The site on this target, a bacterial DNA polymerase subunit beta (possibly a single domain of it), poses a mixed chemical problem. Its largely helical surface sets aromatic and aliphatic side chains beside acidic and basic ones, so a binder has to cover the rings while accommodating the charges around them. The binder here is a nanobody. All structures and effects on binding described below are computed, and nothing has been measured.

Target sequence: MNKSEALRFFEEHRQVLVGRFGIKRLALFGSVVRDQADKDSDLDVLVEFEPGNPYRRYFDLLFYLEDQLHCPIDLVCADAVRPQILPYIEKEALYVA

Starting nanobody: QVQLVQSGGGLVQAGGSLRLSCAASVRISDSEVVGWYRQAPGKQRELVADISGGDNRNYADSGKGRFTISRDNAKNTVYLQMNRLKPEDTAVYYCHAWDLARVQFLAWGQGTQVTVSS

This is the structural model for those sequences.
Amino acid sequence: MNKSEALRFFEEHRQVLVGRFGIKRLALFGSVVRDQADKDSDLDVLVEFEPGNPYRRYFDLLFYLEDQLHCPIDLVCADAVRPQILPYIEKEALYVA
Amino acid sequence: QVQLVQSGGGLVQAGGSLRLSCAASVRISDSEVVGWYRQAPGKQRELVADISGGDNRNYADSGKGRFTISRDNAKNTVYLQMNRLKPEDTAVYYCHAWDLARVQFLAWGQGTQVTVSS
Repeated sequence: MNKSEALRFFEEHRQVLVGRFGIKRLALFGSVVRDQADKDSDLDVLVEFEPGNPYRRYFDLLFYLEDQLHCPIDLVCADAVRPQILPYIEKEALYVA
Repeated sequence: QVQLVQSGGGLVQAGGSLRLSCAASVRISDSEVVGWYRQAPGKQRELVADISGGDNRNYADSGKGRFTISRDNAKNTVYLQMNRLKPEDTAVYYCHAWDLARVQFLAWGQGTQVTVSS
């Protein structure tokens, strides 16, 4: 999965993602965003859900992305990111929803 | 780092029973959910059951009344008892863990095949 393919998918599916999964913000980061991904690279996705318990929504979103994109997805809730790591992710994050 | 090691599964005739086990490498706290998803060939993964602190149990409709999830805190193990098995229950079963307090996925188990013959 390269950067252009990822951006096209998220642009086309934005309304489904926000509406079905209750997403406040969604960002890409990591090697795909840096144009350094190869065929074995995970797609790194940062998600901030609307308020409420995200447990089921996390897996529903994960499975949706895996089924649509056919690549490994590393899905991380923003609330779970360690404070010392968050600035590094945010510097490269590309918000797509 | 939590590791989940699954055991149980295998081949069974319709109407039979199996018990799946999911053993955690560290103590499972009351704020953690442990449960099972399954995936049949060509189908989406679906929740089967989960359990959390206070013995809060949830079951998907497909196994409700036939499946029982339970937890043994002394062994850090969650069990899925599956009774009256049907060919439609044939799938790979994956246990998983989620930390409610940290809002964080913890681990998948390695998967185990369940095959129910008619």

Residues are numbered sequentially along each chain, not by an antibody scheme. In the starting model, the nanobody's CDR3 lays W98 and F105 against the target's Y58 and F59, with W98 also reaching P54 and Y55. Framework residues Y37 and W108 cover the target's F59 and F63, and R45 forms a salt bridge with its E66. The nanobody's D50 and H96 both hydrogen-bond to the target's Y55.

The first round tries D50E in CDR2, and the design ranks far worse. D50 rests against the target's Y55 as well as hydrogen-bonding to it, whereas the glutamate variant cannot be placed reliably on the target. The charge is unchanged, which suggests that the extra methylene is hard to accommodate.

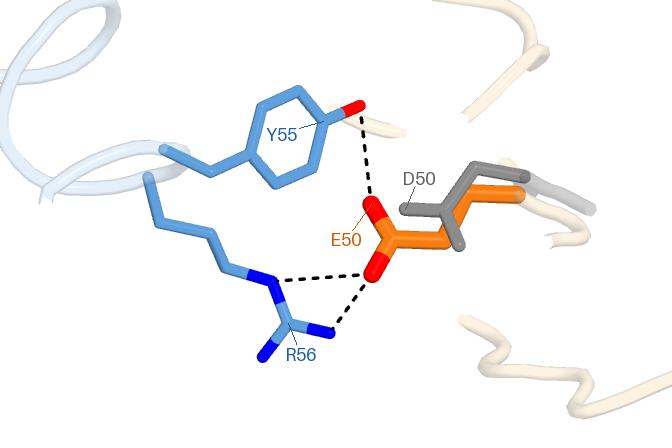
D50E near the target's Y55 and R56, with the old side chain in gray, the new one in orange and target residues in blue. Throughout, dashed lines are the polar contacts of just the one model drawn; the discussion ignores those that don't recur across predictions.

Round two combines D50K with R102T in CDR3, and is predicted to weaken binding greatly. No dependable complex emerges. Lysine reverses the charge beside the target's Y55 and R56, while threonine replaces an arginine that only grazes the target's D79 and A80. Either could be responsible.

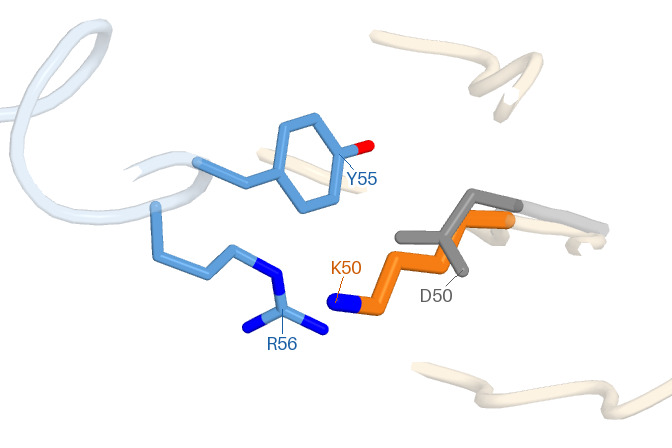
D50K near the target's Y55 and R56, with the variant overlaid on the earlier pose.

With Q104L in CDR3, round three ranks far worse. Q104 lies against the target's A80, which would seem a reasonable neighbor for leucine, yet the variant's position on the target is uncertain. The contacts offer no explanation.

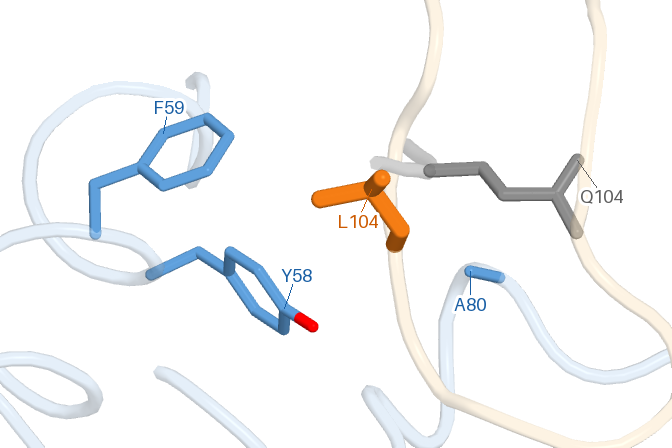
Q104L with the target's Y58, F59 and A80.

Round four pairs D50I with F105T, and the modelled interface deteriorates sharply, leaving no trustworthy pose. Isoleucine cannot make aspartate's hydrogen bond to the target's Y55, and threonine removes the ring that meets its Y58 and F59. Both losses are plausible causes, and they cannot be separated.

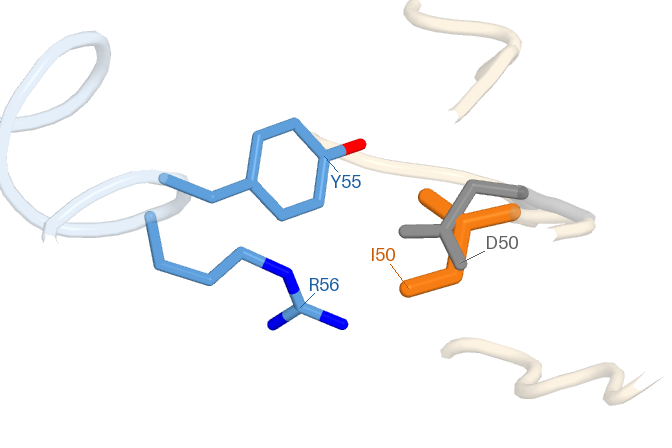
D50I near the target's Y55 and R56, superposed on the earlier pose.

In round five, L100I in CDR3 ranks better and becomes the best design so far. Leucine only brushes the target's N53, and isoleucine makes no consistent contact at all, so direct packing does not explain the gain. A side chain branched close to the backbone may favor a useful loop shape.

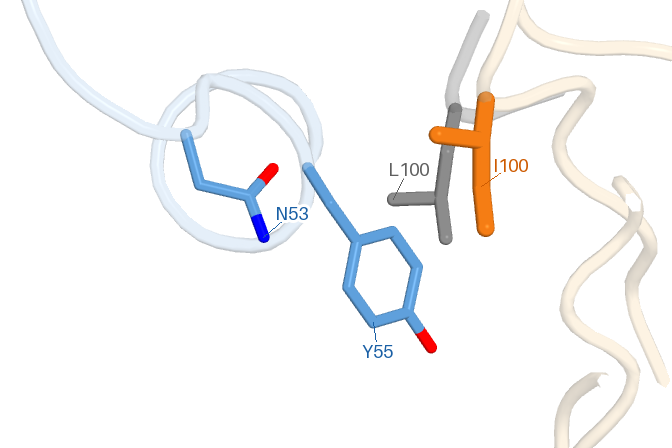
L100I beside the target's N53 and Y55.

Round six adds R102F, and predicted binding weakens greatly. The arginine sits at the fringe of the target's D79 and A80, and with phenylalanine the complex is no longer modelled with confidence. Losing a positive charge near D79, or exposing a hydrophobic ring, might matter more than such a faint contact suggests.

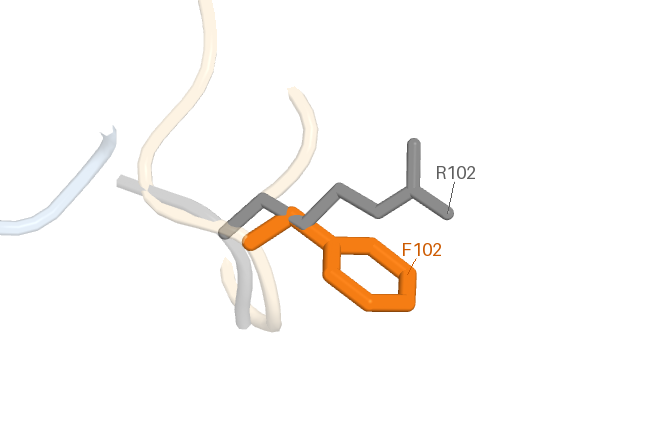
R102F overlaid on the earlier pose, with no target residue close enough to be drawn.

R57I in CDR2 and W98F in CDR3 come together in round seven, and the modelled interface improves. Both are carried forward. The nanobody's position 57 stays out of regular contact, while F98 meets the same target residues as tryptophan: P54, Y55, Y58 and F59. The nanobody's I100 now settles against N53 and its Q104 against A80, although D50 loses its hydrogen bond to Y55. The smaller ring may let the loop seat more closely, but neither replacement can be credited alone.

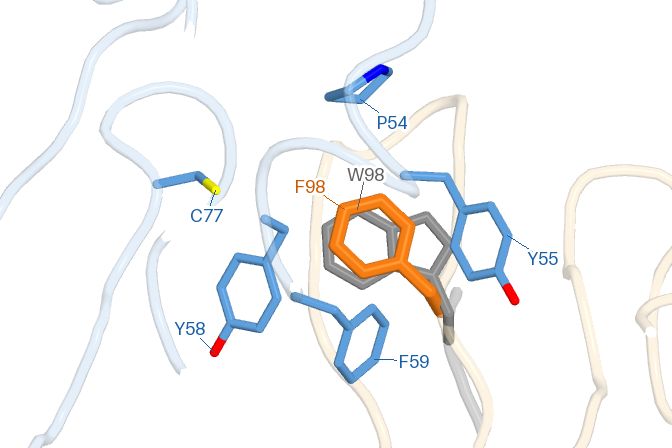
W98F among the target's P54, Y55, Y58, F59 and C77.

Round eight makes the reversions F98W and I100L, and ranks worse than the best design so far. Tryptophan keeps the same partners, but leucine again only skims the target's N53. The nanobody's D50 recovers its hydrogen bond to Y55, while H96 loses its packing against that ring. With I57 still present, the result supports F98 and I100 as a pair without dividing the credit.

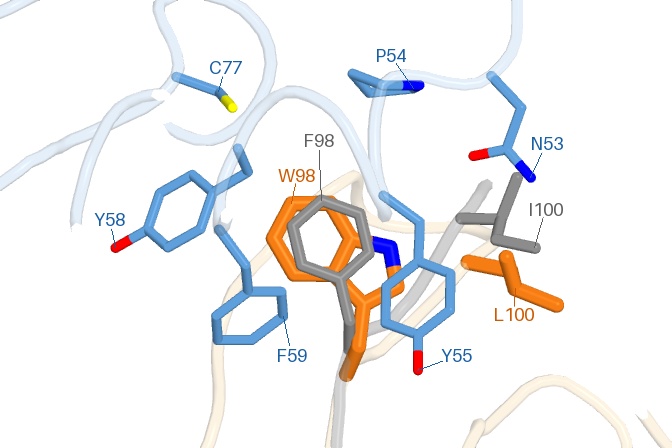
F98W and I100L with the target's N53, P54, Y55, Y58, F59 and C77.

In round nine, V103S in CDR3 is predicted to strengthen binding, and it joins the best design so far. Valine touches the target's P54, C77 and D79, whereas serine keeps only C77, and the nanobody's D50 regains its hydrogen bond to Y55. A small polar side chain may sit more comfortably beside the acidic D79, or leave the loop room to settle.

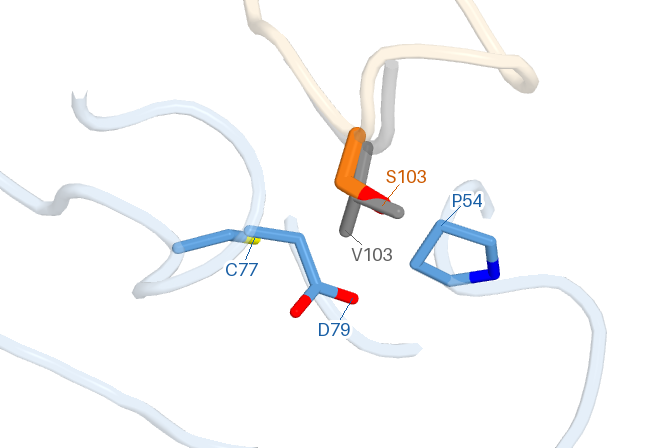
V103S beside the target's P54, C77 and D79.

F105V, in round ten, ranks worse. Valine still reaches the target's Y58 and F59, but the surrounding contacts shift. The nanobody's Y37 leaves F59, Q104 leaves A80, and L47 moves against F59 and F63. D50 trades its hydrogen bond to Y55 for a salt bridge with the target's R56. The phenyl ring probably fills this space in a way that holds the rest in register.

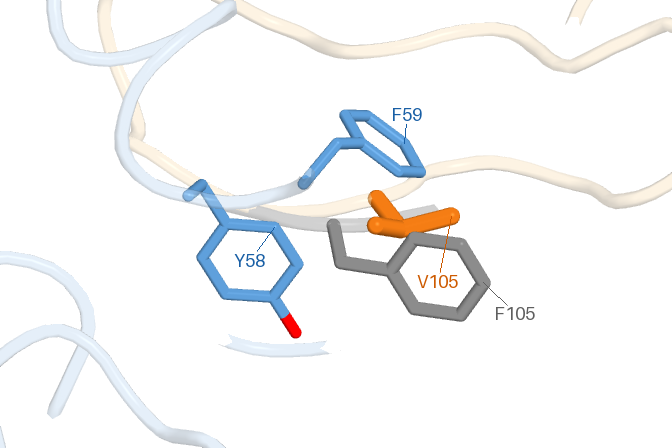
F105V against the target's Y58 and F59.

Round eleven brings V33E in CDR1 and N58T in CDR2, and the modelled interface deteriorates. E33 lies against the target's Y55 as valine does, and the nanobody's position 58 stays on the edge of the target's R56. At the target's D67, a hydrogen bond from Q44 appears and a salt bridge from R45 disappears. A carboxylate against an aromatic ring may be costly, though its effect is not isolated.

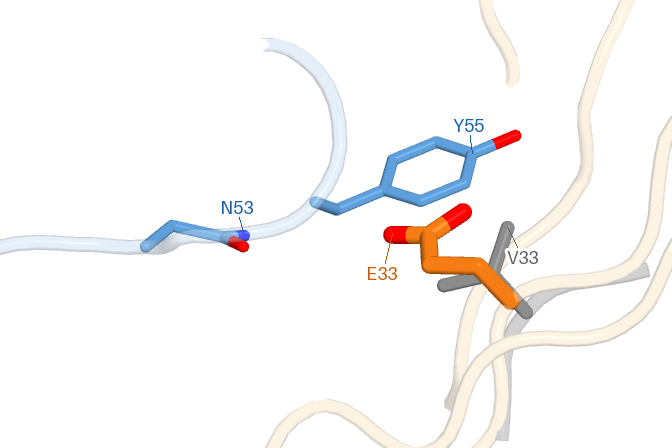
V33E near the target's N53 and Y55.

F98G makes round twelve rank far worse, with no reliable binding geometry. Glycine removes the ring that spans the target's P54, Y55, Y58 and F59, and probably loosens CDR3 as well.

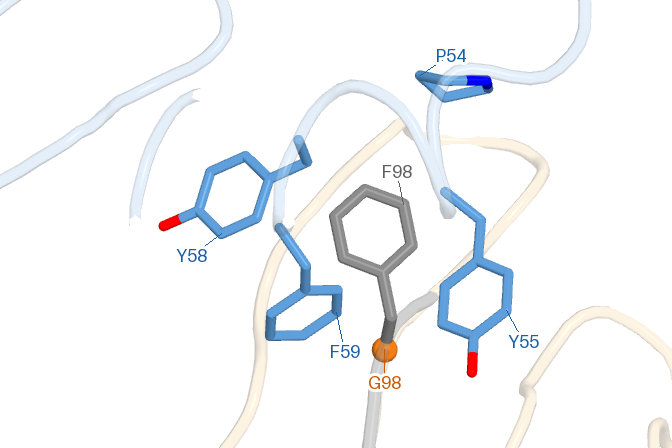
F98G laid onto the earlier pose, with the target's P54, Y55, Y58 and F59.

Round thirteen tries S103R, which is predicted to weaken binding. In place of serine's contact with the target's C77, arginine reaches P54, forms a salt bridge with D79 and hydrogen-bonds to the backbone of G52. It also comes close to the target's own R57. That repulsion, or the cost of confining a long side chain, may outweigh the new bonds.

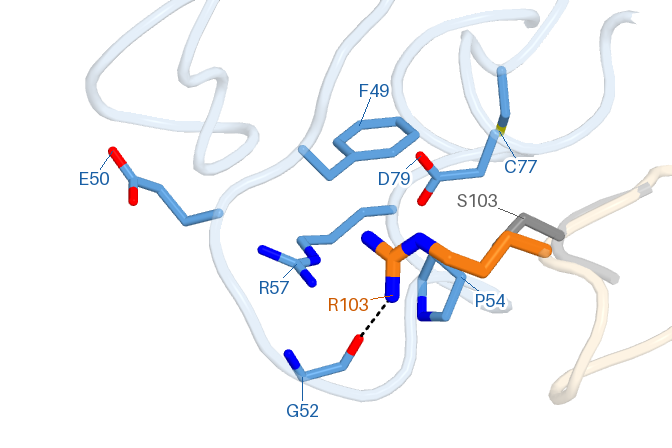
S103R among the target's F49, E50, G52, P54, R57, C77 and D79.

Round fourteen applies Q104L to the best design so far, and the ranking is essentially unchanged, so glutamine stays. Leucine simply takes over the contact with the target's A80. The same replacement ranks far worse in the starting nanobody, so its effect appears to depend on the surrounding sequence.

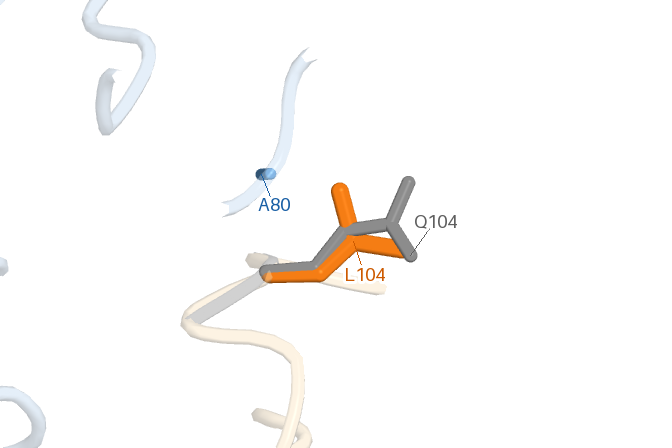
Q104L against the target's A80.

With Q104F, round fifteen ranks worse. Phenylalanine also rests on the target's A80, and the nanobody's S103 gains a hydrogen bond to D79. These contacts do not account for the decline, though a large ring may be poorly buried by so small a partner.

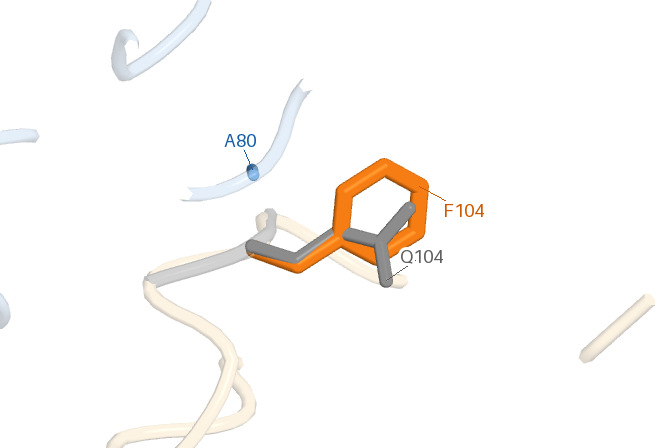
Q104F against the target's A80.

I100Q, in round sixteen, leaves predicted binding about the same and is not carried forward. Glutamine hydrogen-bonds to the target's N53 where isoleucine packs against it, and the two kinds of contact seem to be an even trade.

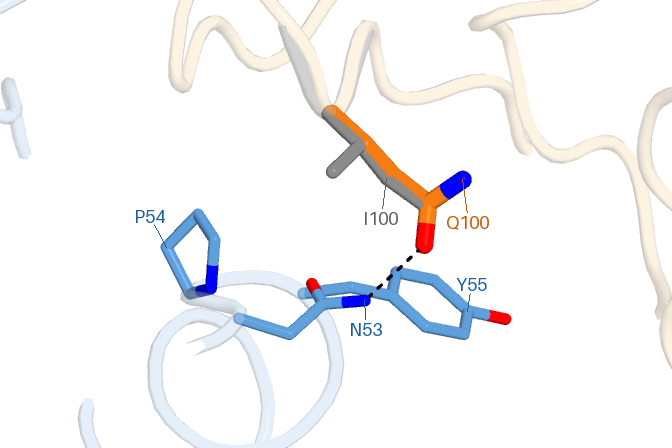
I100Q near the target's N53, P54 and Y55.

Round seventeen introduces F105Y, and the modelled interface deteriorates sharply. The ring still meets the target's Y58 and F59, but the nanobody's D50 loses its hydrogen bond to Y55 and Q104 leaves A80. New contacts, R45 against E66 and a hydrogen bond from S103 to D79, do not compensate. The added hydroxyl may lack room or a partner in this hydrophobic spot.

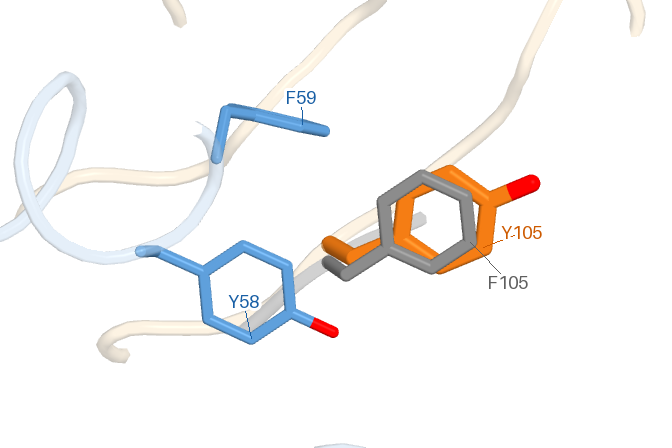
F105Y against the target's Y58 and F59.

In round eighteen, S103T with F105E ranks far worse, and the nanobody finds no convincing placement. Threonine adds a methyl group near the target's C77, and glutamate puts a charge where a ring meets Y58 and F59. Glutamate is the likelier cause, given the other results at 105, but it is not tested alone.

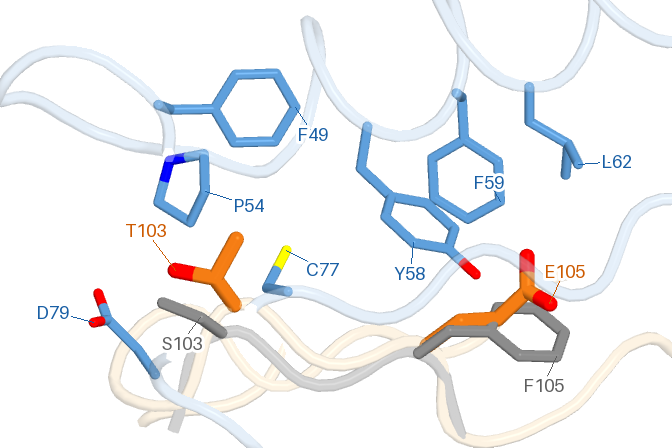
S103T and F105E overlaid on the earlier pose, with the target's F49, P54, Y58, F59, L62, C77 and D79.

The best design overall comes from round nine and carries R57I, W98F, L100I and V103S. It ranks far better than the start, and its interface is predicted with confidence.

Final nanobody: QVQLVQSGGGLVQAGGSLRLSCAASVRISDSEVVGWYRQAPGKQRELVADISGGDNINYADSGKGRFTISRDNAKNTVYLQMNRLKPEDTAVYYCHAFDIARSQFLAWGQGTQVTVSS

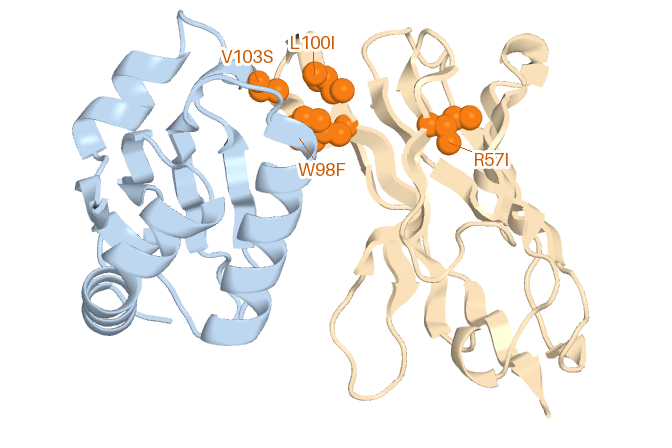
The whole final complex, with the target in pale blue, the nanobody in pale orange and the changed side chains as orange spheres.

The predictions favor a binder that covers the target's Y55, Y58, F59 and F63 with well-fitted hydrophobic side chains. Phenylalanine at nanobody positions 98 and 105 is central: glycine at 98 ranks far worse, and neither valine nor tyrosine substitutes at 105. Y37 and W108 complete the cover, and R45 pairs with the target's E66 and D67, although these framework positions are never varied. Around the target's Y55, the favored design keeps V33, H96 and the short acidic D50, where even glutamate fares poorly.

At the edge of the site, the predictions favor a small serine at nanobody position 103 and retention of R102. They accept isoleucine or glutamine at 100, and glutamine or, in the improved design only, leucine at 104. They discourage phenylalanine at 102 or 104 and a long, positively charged side chain at 103 near the target's R57. On this surface, an added hydrogen bond or salt bridge is no guarantee of stronger predicted binding.